Interviewer: How does a small protein grip a surface where exposed hydrophobic side chains lie among acidic residues and open backbone edges? That is the problem with this PqqD family protein from Sphingobacterium.

The target sequence: MRLRKDLEVRQVGEDYVIIEPDQGMMDFSKVYTLNETAAWLWNSLKNTDFTVDDVVKLLMEEYELSDNDHKTVEADAENLIAIFKKNNLLAED

The starting minibinder: SPSRSRRRSRAEYEREIRSRNYLEGEYEEEGESEAERELRRAAEMMNEELREYEGSEEYEEELERMLRMYLRMRRAIAQ

In silico complex, binder last:
């Protein structure tokens, strides 16, 4: 799966923001904010073809988590991806 | 490289990921409040205003200013 190439995360003050384009112009009806970890994941995964397992590996490497957390982290990664998909942040196909 | 930095704490993971607060967006759900309607109207006005800067040197600066204002309005509604 891939993130949309037409989107970018902007830092606006302390906020991480995606504003969707519509016909070449930014559209204030489609503004998302990401927390610090989601913004970090976006930058780590952009321009890659990634899987749920790739997200799990990133989280397990970035955070002080143990192998006992793997199933929990896998569920969290699946939920994050589902949320991104629901909000049209993933590229089609 | 940044990957050699200290790993982030489990408490940060709980706050950032387990809380499910990693993404906030526009609501298009039933029961839209009067304040949410005002935010939608403000978004429409911001779209119109931004169009006036299309192709100008000030476009990105104005976009950032308007984003900051929009986010302040949205936070006020969430409280």
């Amino acid at each position: 799966m891939r993130l949309r190439k037409d989107l970018e995360v902007r830092q606006v003050g302390e906020d991480y923001v995606i504003i969707e384009p519509d016909q070449g112009m930014m559209d204030f009806s489609k503004v998302y904010t990401l927390n610090e970890t989601a913004a970090w994941l976006w930058n780590s995964l952009k321009n890659t073809d990634f899987t749920v397992d790739d997200v799990v590996k990133l989280l397990m490497e970035e955070y002080e988590l143990s192998d006992n957390d793997h199933k929990t982290v896998e569920a969290d990664a699946e939920n994050l991806i589902a949320i991104f998909k629901k909000n049209n942040l993933l590229a089609e196909d | 490289s940044p990957s050699r930095s200290r790993r982030r704490s489990r408490a940060e993971y709980e706050r950032e990921i387990r809380s499910r607060n990693y993404l906030e967006g526009e609501y298009e759900e039933e029961g839209e409040s009067e304040a949410e309607r005002e935010l939608r109207r403000a978004a429409e006005m911001m779209n119109e205003e931004l169009r006036e800067y299309e192709g100008s040197e000030e476009y990105e600066e104005e976009l950032e200013r308007m984003l900051r204002m929009y986010l302040r309005m949205r936070r006020a509604i969430a409280q």

Designer: The binder sets its first helix against the target's helices, runs a loop along a strand, and covers neighbouring strands and a loop with its other two helices. All structures and binding effects here are computed, not measured.

Interviewer: What happens in the binder with arginine 8 to leucine and glutamate 26 to proline?

Designer: Predicted affinity rises, making this candidate the running best. Leu8 keeps its backbone hydrogen bonds but gives up a salt bridge to target Glu36 and hydrogen bonds to Thr37 and Tyr63. Pro26 rests against target Tyr32, where glutamate had no lasting contact. Proline may also stiffen the loop, but neither substitution is isolated.

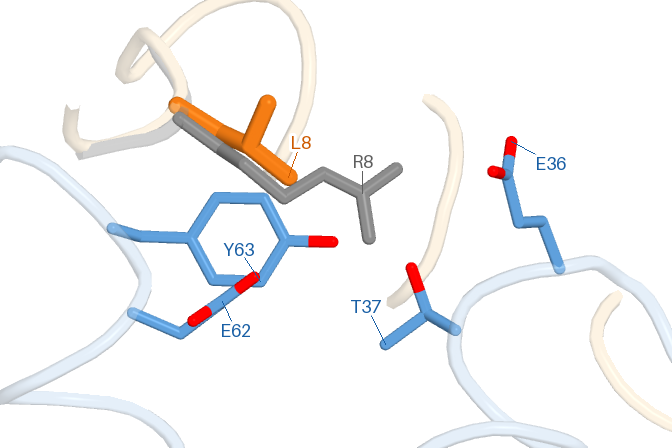
Arginine 8 to leucine, with the old side chain gray, the new one orange, and target Glu36, Thr37, Glu62 and Tyr63 blue. In every panel, a dashed line is a polar contact in that particular model; the text counts only contacts that most of the models share.

Interviewer: And serine 1 to proline?

Designer: Predicted affinity falls. Neither residue at the binder's tip holds a contact with the target, so the contacts offer no explanation.

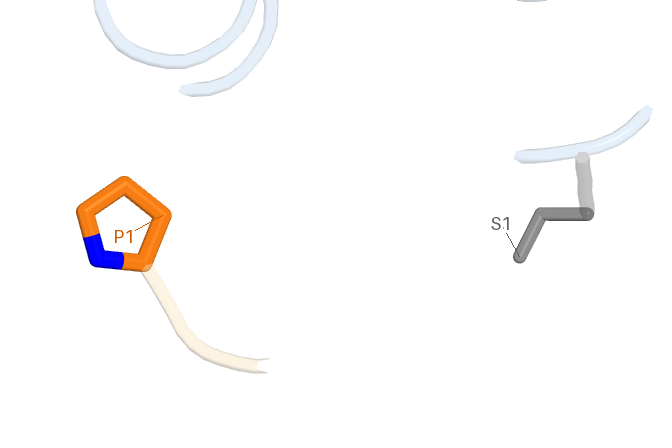
Serine 1 to proline, with the old binder overlaid on the new pose and no target residue nearby.

Interviewer: What about leucine 23 to isoleucine with proline 26 to valine?

Designer: The modelled interface deteriorates. In the binder's loop, Ile23 gains target Phe84 but loses Leu34 and Leu89, while Val26 leaves target Tyr32 and only grazes Val31. Either loss of packing could be responsible.

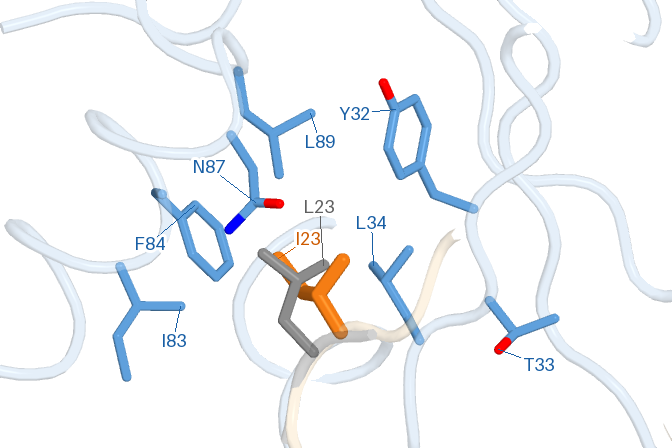
Leucine 23 to isoleucine among target Tyr32, Leu34, Ile83, Phe84 and Leu89.

Interviewer: Methionine 66 to leucine, in the third helix?

Designer: Predicted affinity is essentially unchanged, and methionine stays. Both side chains lie against target Phe28, so either seems to provide adequate hydrophobic cover.

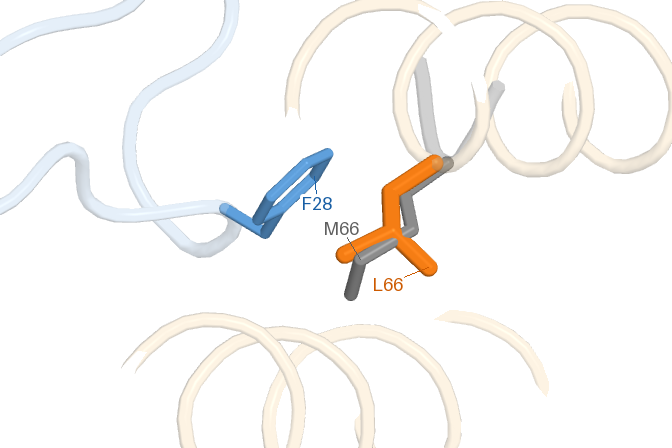
Methionine 66 to leucine beside target Phe28.

Interviewer: How does proline 26 to threonine fare?

Designer: It is predicted to destabilize the complex. Thr26 meets target Ser29, Lys30 and Val31 instead of Tyr32. Valine also left Tyr32, which suggests that proline's fit against that ring, or its rigidity, matters.

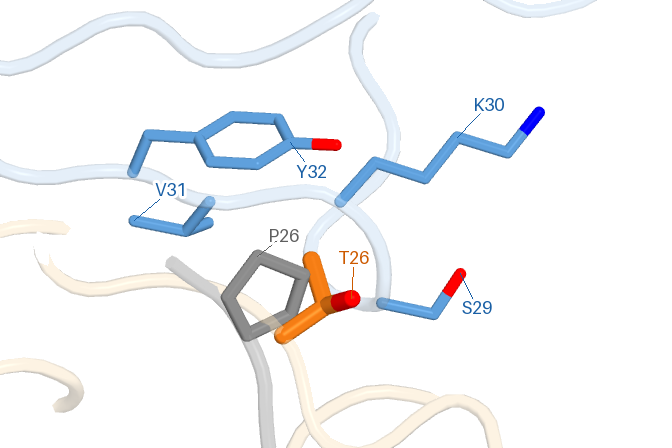
Proline 26 to threonine near target Ser29, Lys30, Val31 and Tyr32.

Interviewer: And proline 2 to methionine?

Designer: The modelled interface is about as good as before, so proline remains. Neither residue engages the target steadily from this end of the chain.

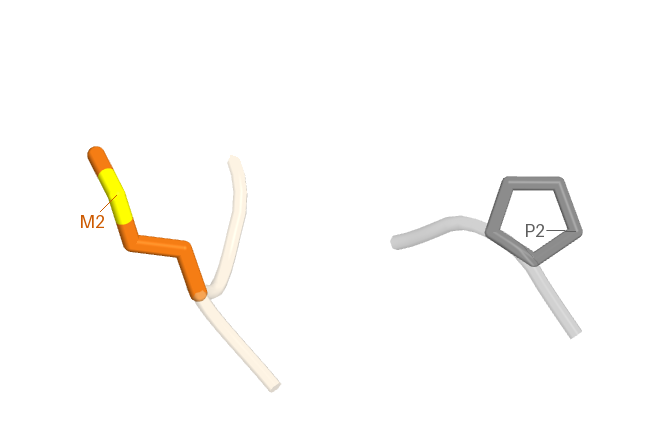
Proline 2 to methionine, with the old binder superimposed on the new pose and no target residue in range.

Interviewer: What comes of glutamate 54 to aspartate with tyrosine 70 to arginine?

Designer: Predicted affinity falls sharply. The shorter Asp54 loses target Met25. In the third helix, Arg70 still touches target Val31 but trades packing against Phe28 for a hydrogen bond to its backbone. A charge beside these hydrophobic residues may be costly, though the two effects cannot be separated.

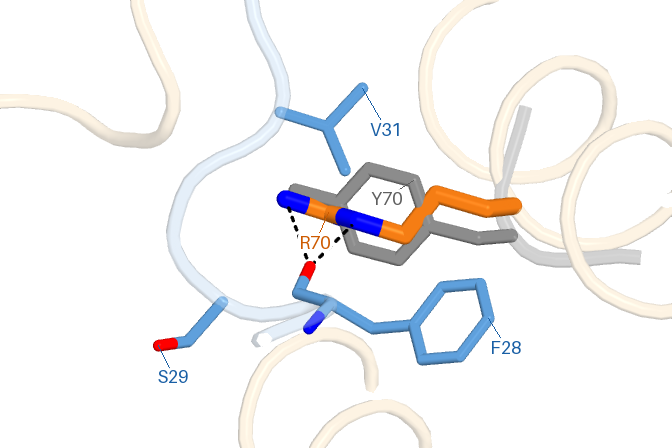
Tyrosine 70 to arginine near target Phe28, Ser29 and Val31.

Interviewer: Take glutamate 12 to glutamine, glutamate 24 to lysine and tyrosine 59 to glutamate together.

Designer: This candidate's predicted affinity is lower. Gln12 settles against target Tyr63, and Lys24 preserves the backbone pairing with target Thr33. Glu59, however, loses the tyrosine's contact with target Met25 and its hydrogen bond to the Met26 backbone. That is one plausible cause, and the charge reversal at binder position 24 is another.

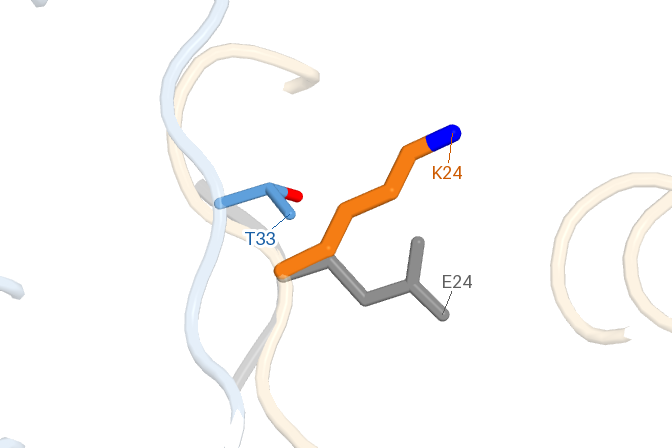
Glutamate 24 to lysine beside target Thr33.

Interviewer: What about arginine 20 to glycine, leucine 23 to phenylalanine and glutamate 24 to glutamine?

Designer: Together they are predicted to destabilize the complex. Gly20 drops a faint contact with target Asn79, Phe23 loses target Leu34, and Gln24 still pairs with target Thr33. Binder Glu16 also lets go of target Asn35, so the altered loop may disturb its neighbours.

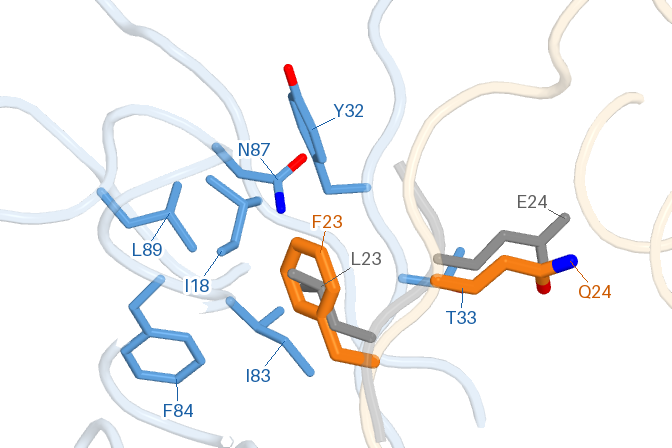
Leucine 23 to phenylalanine and glutamate 24 to glutamine near target Tyr32, Thr33, Ile83, Asn87 and Leu89.

Interviewer: And leucine 67 to threonine?

Designer: The modelled interface improves, and Thr67 joins the running best. From the third helix it keeps target Val12 and Ile19, leaves Phe28 and picks up Val17. A smaller, beta-branched side chain may sit more comfortably against these strands.

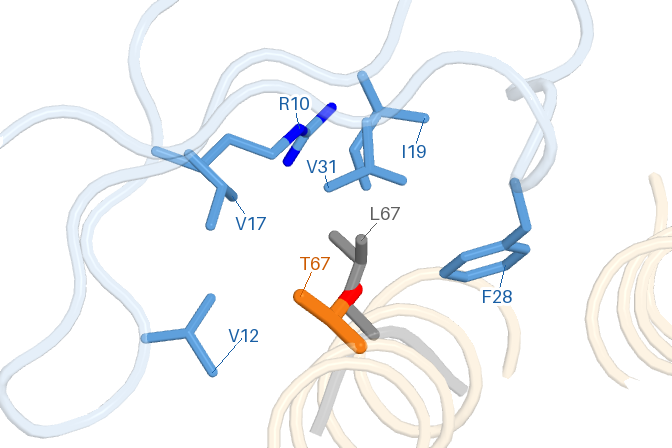
Leucine 67 to threonine among target Val12, Val17, Ile19 and Phe28.

Interviewer: What does glutamate 24 to arginine do?

Designer: Predicted affinity falls. The backbone bond to target Thr33 survives, but binder Arg74 loses its hydrogen bond to that residue. Perhaps the added positive charge unsettles Arg74.

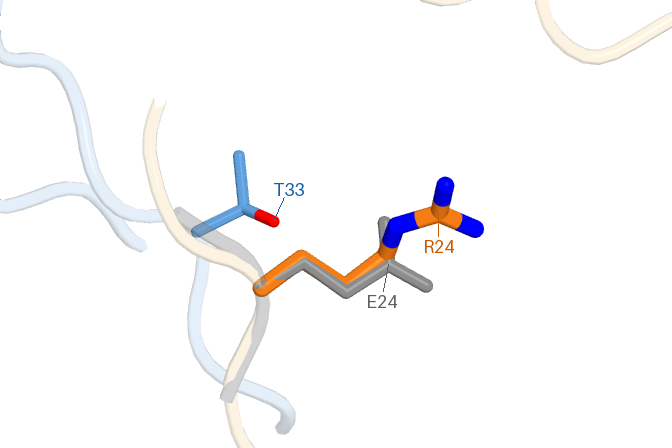
Glutamate 24 to arginine beside target Thr33.

Interviewer: And leucine 23 to phenylalanine by itself?

Designer: Predicted affinity is lower. The ring retains all of leucine's partners and adds target Phe84, so lost local packing is not the reason. Its bulk may shift the binder, whose Glu16 loses some contact with target Asn35 and Thr37.

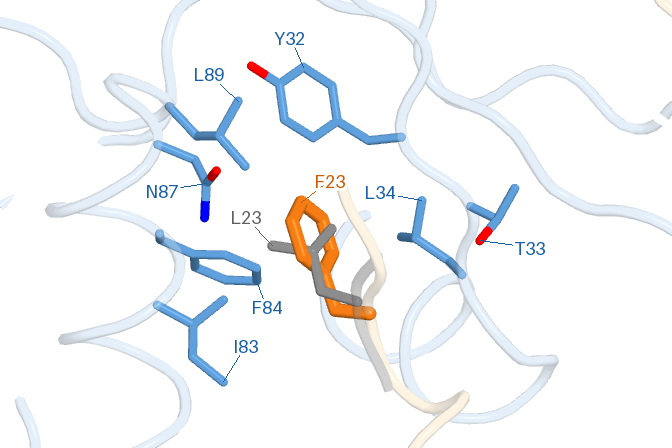
Leucine 23 to phenylalanine among target Tyr32, Leu34, Ile83, Phe84 and Leu89.

Interviewer: Leucine 71 to asparagine, in the third helix?

Designer: The modelled interface deteriorates markedly. Asn71 gains a hydrogen bond to target Asp15 but loses Val17, and binder Glu16 detaches from target Asn35. The new polar bond probably cannot repay the loss of hydrophobic cover.

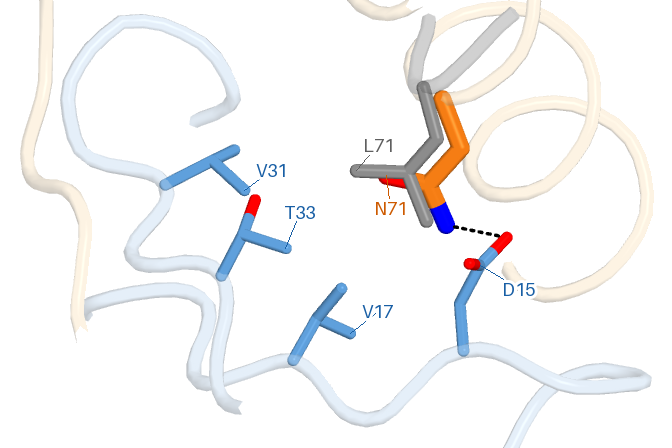
Leucine 71 to asparagine near target Asp15, Val17, Val31 and Thr33.

Interviewer: How about serine 9 to glycine with glutamate 16 to valine?

Designer: The pair is predicted to destabilize the complex. Binder position 9 only brushes the target either way. In the first helix, Val16 still touches target Thr37 but loses the hydrogen bonds to Asn35 and Thr37. That seems the likelier cause, although glycine's flexibility could contribute.

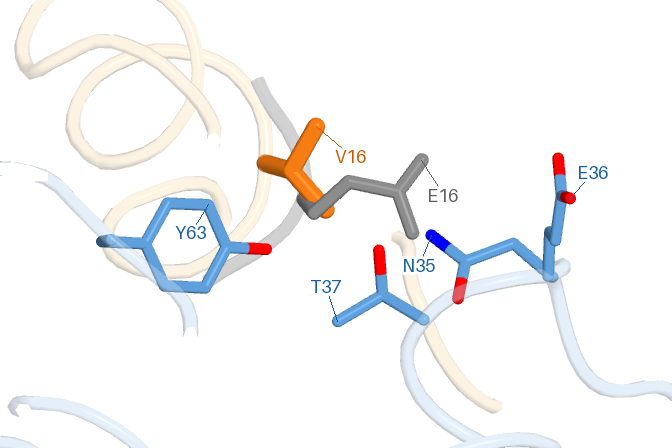
Glutamate 16 to valine near target Asn35, Glu36, Thr37 and Tyr63.

Interviewer: Suppose glutamate 24 to arginine comes with threonine 67 to leucine.

Designer: Predicted affinity is far lower. Leu67 regains target Phe28 at the expense of Val17 and Ile19, and binder Arg74 again loses its bond to target Thr33. The drop exceeds that of Arg24 alone, supporting a preference for Thr67.

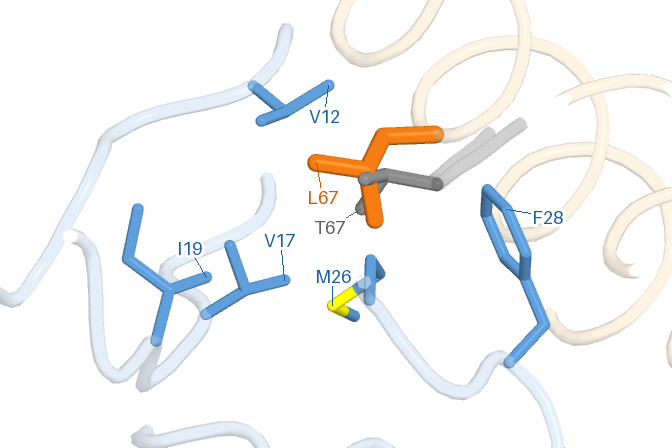
Threonine 67 to leucine among target Val12, Val17, Ile19, Met26 and Phe28.

Interviewer: And glutamate 12 to aspartate?

Designer: Predicted affinity holds about level, and glutamate stays. Asp12, in the first helix, leans on target Tyr63, which glutamate only skims, with no evident benefit.

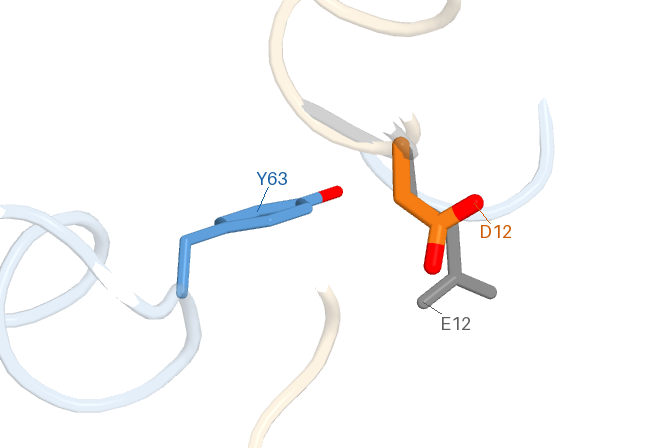
Glutamate 12 to aspartate beside target Tyr63.

Interviewer: What about leucine 8 to arginine, arginine 18 to tyrosine and tyrosine 70 to asparagine?

Designer: They are predicted to stabilize the complex, and all three enter the running best. Arg8 restores the salt bridge to target Glu36 and the hydrogen bond to Tyr63. Tyr18 replaces a salt bridge to target Asp76 with a hydrogen bond and leaves Thr72. Asn70 gives up packing against target Phe28 and Val31 for a bond to the Phe28 backbone. Arg70 made that bond too, so it hardly guarantees a gain, and no single substitution can take the credit.

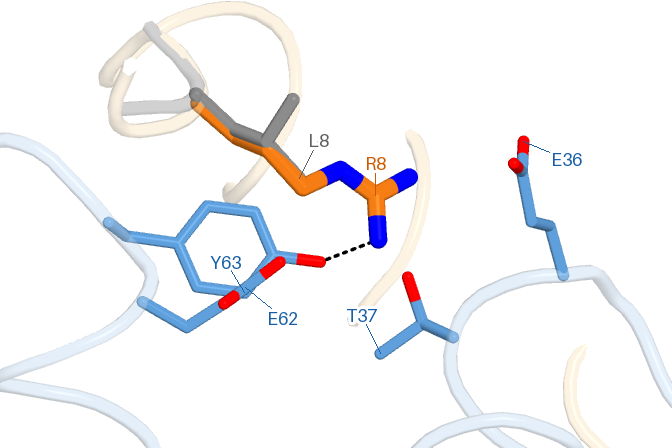
Leucine 8 to arginine near target Glu36, Thr37, Glu62 and Tyr63.

Interviewer: Which design is best overall?

Designer: That candidate, with predicted affinity far higher than at the start. It carries Tyr18, Pro26, Thr67 and Asn70, with the original Arg8 restored.

Its sequence: SPSRSRRRSRAEYEREIYSRNYLEGPYEEEGESEAERELRRAAEMMNEELREYEGSEEYEEELERMTRMNLRMRRAIAQ

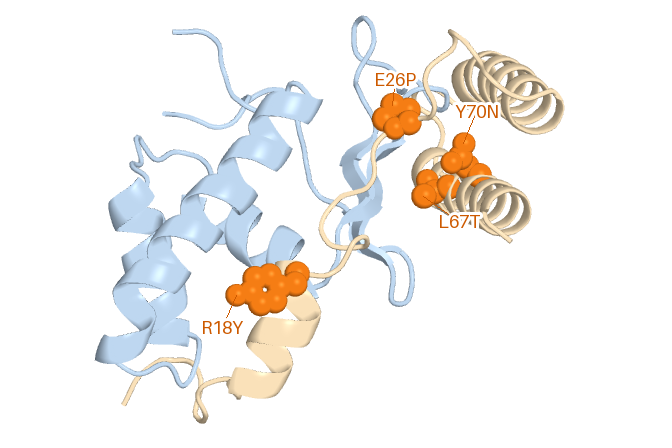
The final complex, with the target pale blue, the binder pale orange and side chains that differ from the start as orange spheres.

Interviewer: So what does this target want from a binder?

Designer: The predictions favor closely fitted side chains at hydrophobic patches: Leu23 against target Leu34, Ile83 and Leu89, Pro26 against target Tyr32, and Thr67 and Leu71 around target Val17. Methionine or leucine at binder position 66 can cover target Phe28.

Among polar residues, they favor Glu16 bonding to target Asn35 and Thr37, and Glu24 beside target Thr33. Binder Arg8, Tyr18 and Asn70 are supported only as a set.

They argue against a bulky ring at binder position 23, positive charge at 24, threonine at 26, leucine at 67 and especially asparagine at 71. Binder Val16, Glu59 and the pairing of Asp54 with Arg70 also look unfavorable, though that evidence comes only from combined substitutions.